Tuning a minibinder against a Caulobacter Aha1-like protein

The starting design is a 77-residue minibinder that lays its first helix across loops and helices of the target, with a small contribution from its third helix. The target is an Activator of Hsp90 ATPase homologue 1/2-like C-terminal domain-containing protein from Caulobacter.

Target sequence: MAEPIVSEITVEALPAEVFARFVGDMGRWWPMAYSRGGARFATVHVEPVAGGSWFEVDRDGVESPWGDVRAYDPGHRLVVGFNIAPDRGVEPLERQSEVEFRFEPAGEGTRVIVEHRSLDRHGRGEEAIRQGMASDHGWPLILASFARELRFPRTPALSAS

Starting binder: MPPLDPSEKYREVQRLALLFAKEHKDKLAGNVTLDDVKEEFIAYAKEKAGDRISEEDLREIFEDIKEYDSLVFFPNQ

The predicted pose of the binder on its target:
Amino acid sequence: MAEPIVSEITVEALPAEVFARFVGDMGRWWPMAYSRGGARFATVHVEPVAGGSWFEVDRDGVESPWGDVRAYDPGHRLVVGFNIAPDRGVEPLERQSEVEFRFEPAGEGTRVIVEHRSLDRHGRGEEAIRQGMASDHGWPLILASFARELRFPRTPALSAS
Amino acid sequence: MPPLDPSEKYREVQRLALLFAKEHKDKLAGNVTLDDVKEEFIAYAKEKAGDRISEEDLREIFEDIKEYDSLVFFPNQ
Repeated sequence: MAEPIVSEITVEALPAEVFARFVGDMGRWWPMAYSRGGARFATVHVEPVAGGSWFEVDRDGVESPWGDVRAYDPGHRLVVGFNIAPDRGVEPLERQSEVEFRFEPAGEGTRVIVEHRSLDRHGRGEEAIRQGMASDHGWPLILASFARELRFPRTPALSAS
Repeated sequence: MPPLDPSEKYREVQRLALLFAKEHKDKLAGNVTLDDVKEEFIAYAKEKAGDRISEEDLREIFEDIKEYDSLVFFPNQ
């Protein structure tokens, strides 16, 4: 009944780099329409440890939680609790779904796989979240936004900043 | 203002699209296409971005957003 939503892309970089860019540059590629801040969205942070936080920061420095970090395995996977809905408050763990991002070798590149599971924990919110995130404008768009970030030309000094 | 790299230009245009949509709700609530509002958006974005993003880049990014991320103009807000 609570079938996971699965989406994937393949990108032309090795898993360690792809993971580092996915997590470290998330504020540069995560669609700001899928944030609590919208046009005020400035960035998002993933604390690099199980038990850490996954949260956005707006242009005034206000933090809004998205979920907890449940596994952090550089180059391989990130598992987080999920509660990003723009008009929702923070929910307890038993009401959050779970998202696993996996980074697997695929020839000279990386297969980035999203598995969004346990959506039934949202209760009455499950259907709306499932319909949104499973649609072409949900996880597929979010992953495509990451792929687009990787295709931008980089100016080494500016990119390092 | 520090110069914007290509990724930052893209993000800024996405942000301007969200602001434009909010400021022009009544116009966008009708049965309009993104092509119908293109020139008005470009003028809006030129004013907001100044010299940070060229008109050529604004137009290129707008076409990409139209194809892949049009939800920034029609958010569920």

The binder's Asp5, Ser7 and Glu8 gather around target Arg28, while binder Arg11 hydrogen bonds to the nearby target backbone. Binder Pro6 and Tyr10 rest on target Phe152, and binder Arg15 and Leu18 cover target Met32 and Ala39. All structures and binding effects here are computed estimates, untested by experiment.

Q: Does mutating Asp5 to Met, Glu8 to Asn and Leu71 to Ala make the binder less effective?

A: Yes, it is predicted to be far less effective. The mutations remove both acids paired with target Arg28 and shorten the leucine touching target His137. No reliable bound arrangement emerges, and no single mutation can be blamed.

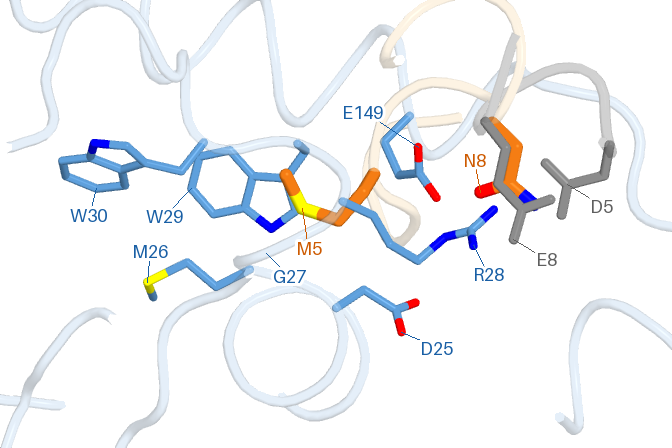
Asp5 to Met and Glu8 to Asn, overlaid on the earlier pose near target Arg28, with old side chains gray, new ones orange and target residues blue. Each close-up shows one of several predicted models, with close polar atoms joined by dashes; the discussion ignores those that don't recur across predictions.

Q: Is binder Asp5 to Thr worth synthesizing for tighter binding?

A: No, it is predicted to bind worse. Threonine cannot keep the salt bridge to target Arg28, and binder Ser7 loses its hydrogen bond to that arginine too. The negative charge probably helps organize this corner.

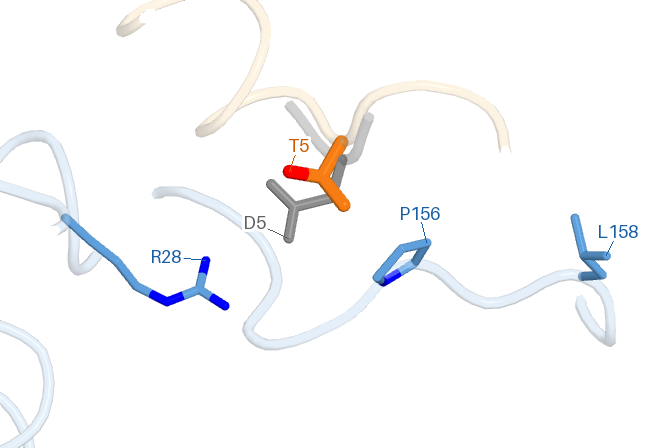
Asp5 to Thr, with target Arg28, Pro156 and Leu158.

Q: Does Arg11 to Gln make the binder stickier?

A: No, it is modelled as about equally sticky. Arginine hydrogen bonds to the backbone of target Gly27, Arg28 and Trp30, glutamine only to Gly27. The binder shifts and loses its Glu8 salt bridge, but new contacts may compensate, including a hydrogen bond from its Gln14 to the target's Met32 backbone. The start remains the running best.

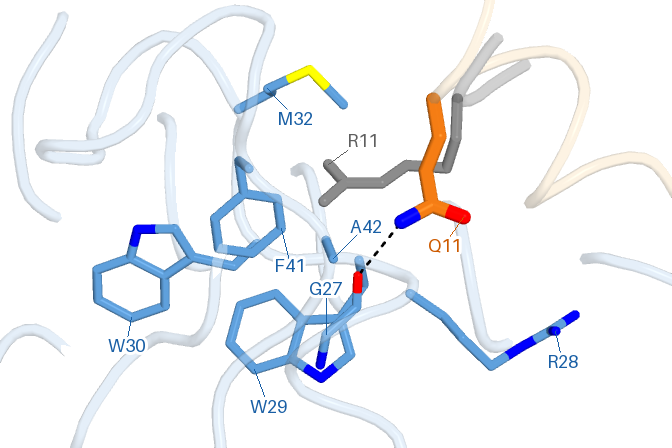
Arg11 to Gln, with target Gly27, Arg28 and Trp30.

Q: Should I expect a boost from binder Asp5 to Glu, Pro6 to Val and Arg11 to Tyr?

A: No, expect a steep decline, with no dependable pose. Tyrosine may be a poor substitute for arginine's hydrogen bonds, but the residues meeting target Arg28 and Phe152 from positions 5 and 6 change too, so the cause is uncertain.

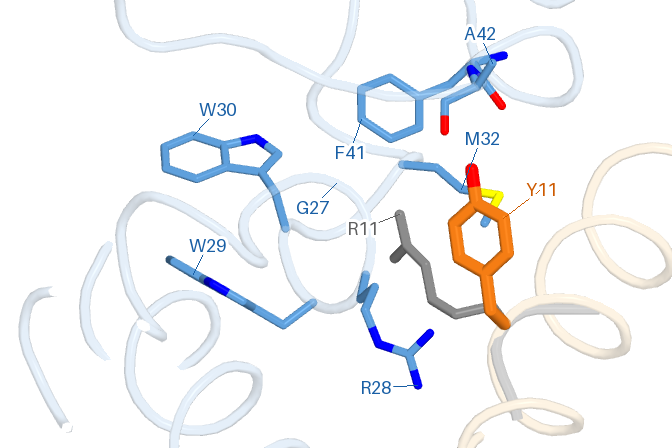
Arg11 to Tyr, overlaid on the earlier pose near target Gly27, Arg28 and Trp30.

Q: Does Lys27 to Leu render the binder less effective?

A: No, predicted binding is about the same. Neither side chain has lasting contact with the target, and the mutation is not kept.

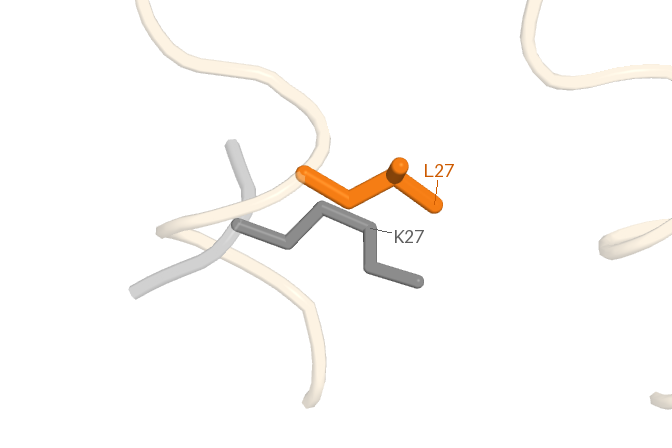
Lys27 to Leu, with no target residue near enough to draw.

Q: Is binder Arg11 to Val worth making?

A: No, it is predicted to bind far worse, and no clear docking is found. Valine is short and its side chain cannot hydrogen bond, so it presumably misses the target backbone that both arginine and glutamine reach.

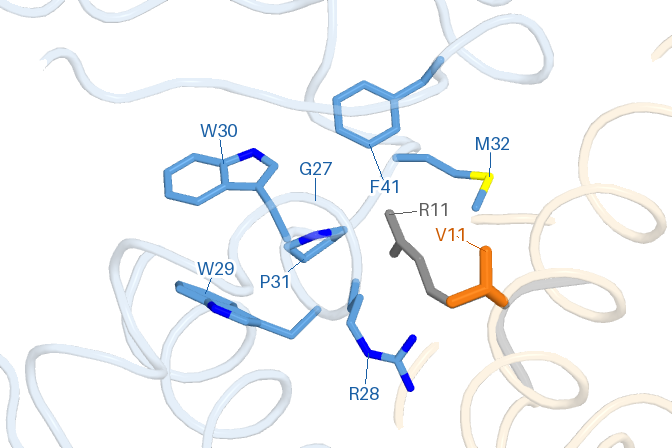
Arg11 to Val, overlaid on the earlier pose near target Gly27, Arg28 and Trp30.

Q: Does Glu67 to Pro make the binder stickier?

A: Yes, far stickier in the prediction. The glutamate in the third helix has no stable partner, whereas proline sits against target His137. The binder repositions: its Gln14 bonds to the target's Met32 backbone, and its Leu18 and Tyr68 meet target Ala33 and Pro31, respectively. This fit seems to outweigh losing the links from binder Ser7 and Glu8 to target Arg28, and from binder Leu71 to target His137. This design becomes the running best.

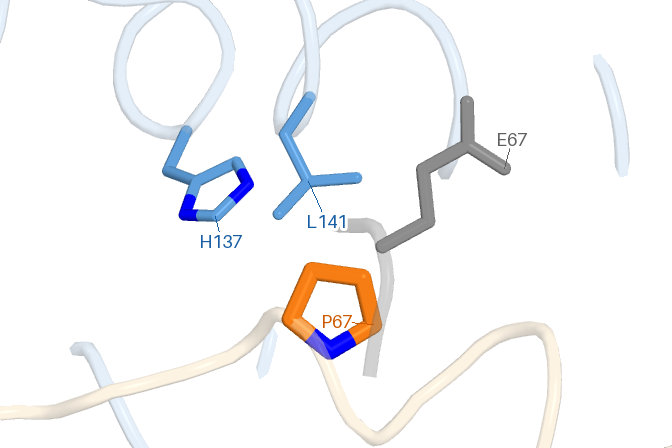
Glu67 to Pro near target His137 and Leu141, with the old binder overlaid on the new pose.

Q: Should I expect binder Met1 to Gln to boost binding?

A: No, expect a decline. Binder Val72 loses contact with target Gly132, and binder Phe73 with target Trp30 and Tyr34. Neither residue at position 1 holds the target, so these distant losses are unexplained.

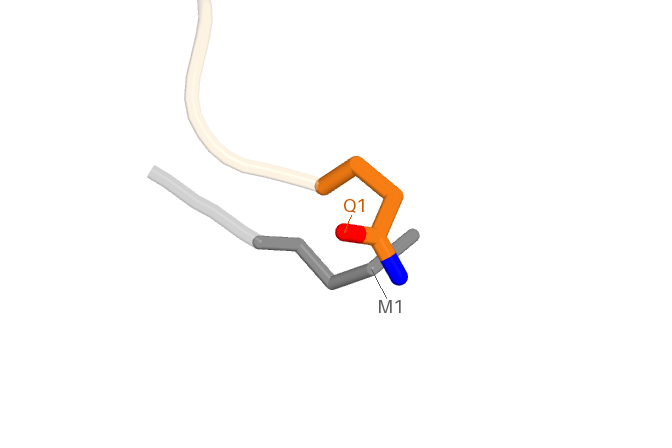
Met1 to Gln, with no target residue near enough to draw.

Q: With Pro67 in place, does Arg11 to Gln make the binder less effective?

A: Yes, it is predicted to be less effective. Here arginine bonds to the backbone of target Gly27 and Ala42 and lies against target Arg28, Met32 and Phe41. Glutamine keeps only Gly27 and Met32, and a restored bond from binder Ser7 to target Arg28 apparently falls short of compensating.

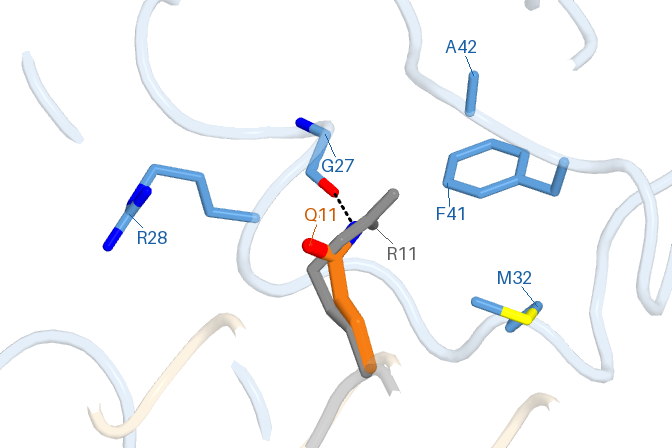
Arg11 to Gln, with target Gly27, Met32, Phe41 and Ala42.

Q: Is a binder combining Arg11 to Gln, Ile65 to Leu and Asp69 to Asn worth synthesizing?

A: Yes, likely, as predicted binding improves. Binder Gln11 bonds to the target's Gly27 backbone, Leu65 grazes target Arg148, and Asn69 gives up a faint contact with target Tyr34. The pose moves, taking binder Pro67 off target His137 while binder Asp64 gains a salt bridge to target Arg151 and Ser7 regains target Arg28. Since Gln11 alone hurts, one or both of its companions probably matter. All three carry into the new running best.

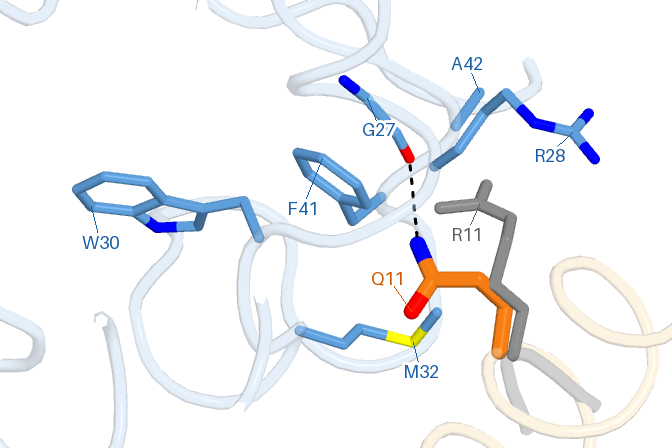
Arg11 to Gln, with target Gly27, Arg28 and Met32.

Q: Does Pro6 to Lys make the binder stickier?

A: No, it is computed to be about as sticky. Either side chain lies against target Phe152. Binder Asp64 loses its salt bridge at little apparent cost, and the running best stays.

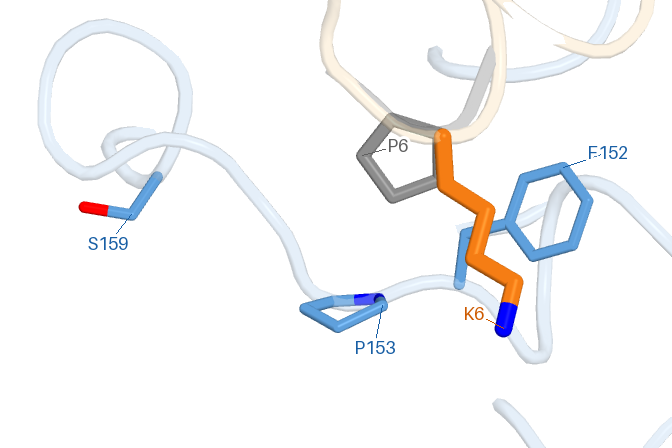
Pro6 to Lys, with target Phe152 and Pro153.

Q: Should I expect a boost from binder Ser7 to Pro, Gln11 to Arg and Leu65 to Ala?

A: No, expect a large drop. Proline lacks serine's hydrogen bonds to target Arg28 and Glu149, the returning arginine makes no backbone bond, and alanine leaves target Arg148. Binder Asp5 also loses its salt bridge. The lost polar contacts are a plausible cause, though the mutations cannot be separated.

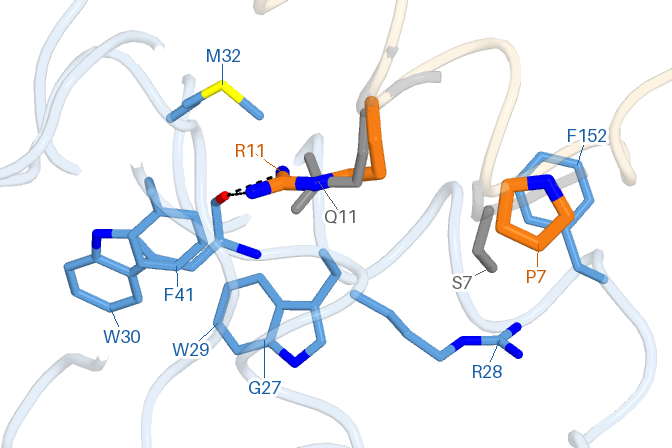
Gln11 to Arg and Ser7 to Pro, with target Gly27, Arg28, Met32 and Phe152.

Q: Do Leu18 to Val, Leu65 to Phe and Val72 to Ile render the binder less effective?

A: Yes, far less effective by prediction. Binder Leu18 spans target Met32, Ala33, Gly38 and Ala39, while valine reaches only Ala39. Binder Phe65 and Ile72 settle against target Arg148 and Ala33, but binder Ser7 lets go of target Arg28, and Asp64 of target Arg151. Poorer coverage of the loop may contribute.

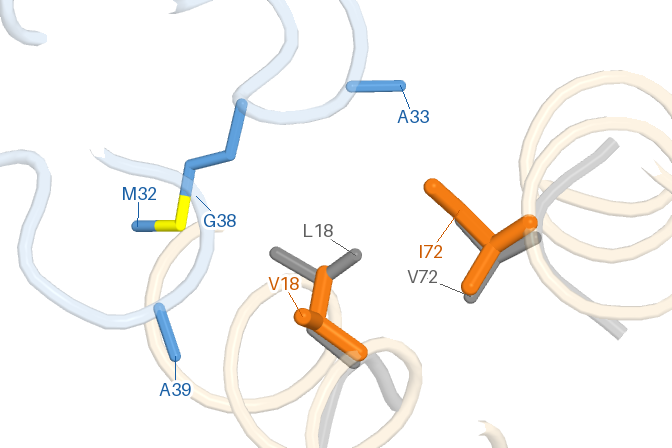
Leu18 to Val and Val72 to Ile, with target Met32, Ala33, Gly38 and Ala39.

Q: Is binder Leu18 to Arg worth making for tighter binding?

A: No, it is predicted to bind far worse. Arginine keeps target Met32 and Gly38 but loses Ala33 and Ala39. This largely nonpolar patch probably suits a charged group poorly.

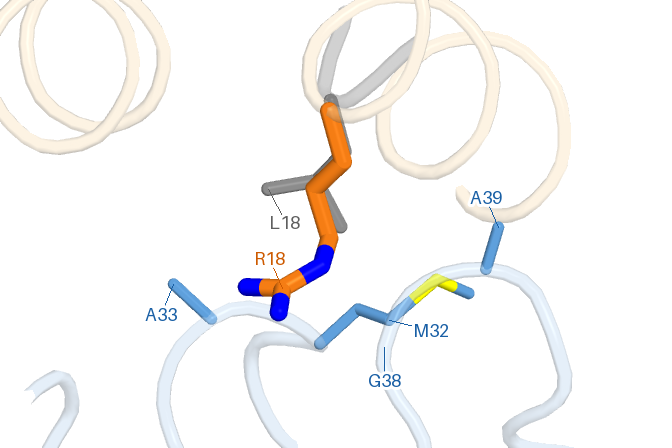
Leu18 to Arg, with target Met32, Ala33, Gly38 and Ala39.

Q: Does Ser7 to Tyr make the binder stickier?

A: No, it is modelled as less sticky. The ring leans on target Arg28 and Phe152 but forfeits serine's hydrogen bonds. Binder Asp5 loses its salt bridge and Gln11 leaves target Met32, suggesting that bulk disturbs the neighbours.

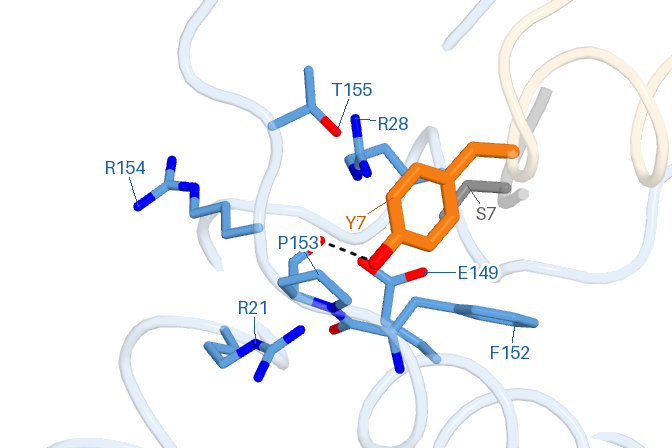
Ser7 to Tyr, with target Arg28, Glu149 and Phe152.

Q: Should I expect binder Val72 to Leu to boost binding?

A: No, expect a decline. Both side chains merely brush target Ala33, so the contacts do not explain it.

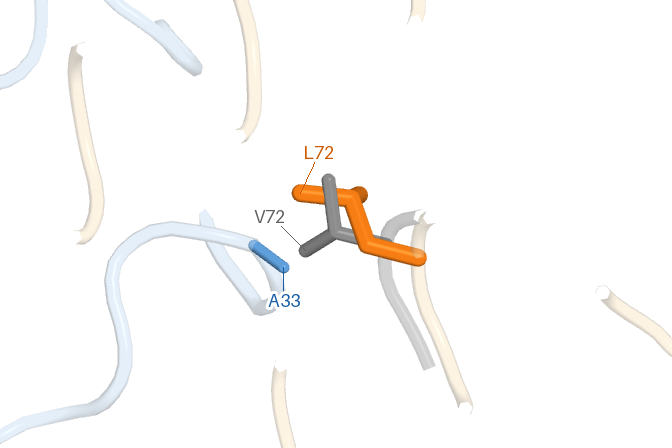
Val72 to Leu, with target Ala33.

The best design overall carries Arg11 to Gln, Ile65 to Leu, Glu67 to Pro and Asp69 to Asn. It is predicted to bind far better than the start, with a confidently modelled interface.

Final binder: MPPLDPSEKYQEVQRLALLFAKEHKDKLAGNVTLDDVKEEFIAYAKEKAGDRISEEDLREIFEDLKPYNSLVFFPNQ

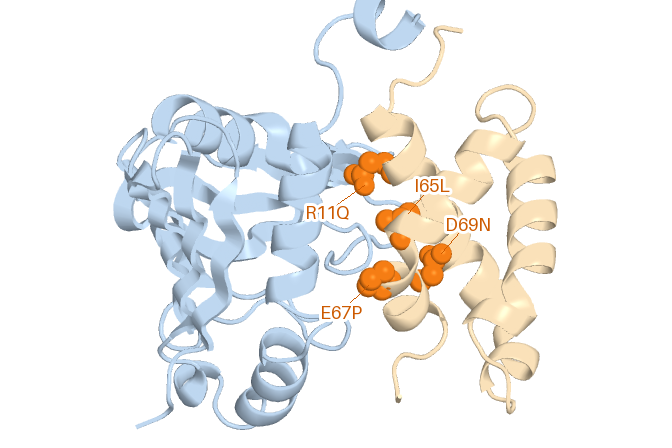
The final complex, with the target pale blue, the binder pale orange and the mutated side chains as orange spheres.

The predictions favor a first helix with a polar end and a nonpolar end. That means an acid at binder position 5 for target Arg28, a small hydrogen-bonding residue at 7 for target Arg28 and Glu149, and long donors at 11 and 14 for the target's Gly27 and Met32 backbone. Whether arginine or glutamine serves at 11 depends on the rest of the binder. Binder Tyr10 covers target Arg148 and Phe152, and leucine at 18 fits the target loop from Met32 to Ala39.

In the third helix, the predictions favor proline at 67, perhaps for the pose it encourages, with binder Tyr68 against target Pro31 and Ala33, and binder Leu71 against target Tyr34 and His137. They argue against removing the binder's charge at 5, adding bulk at 7, or placing valine at 11, arginine at 18, glutamine at 1 or leucine at 72.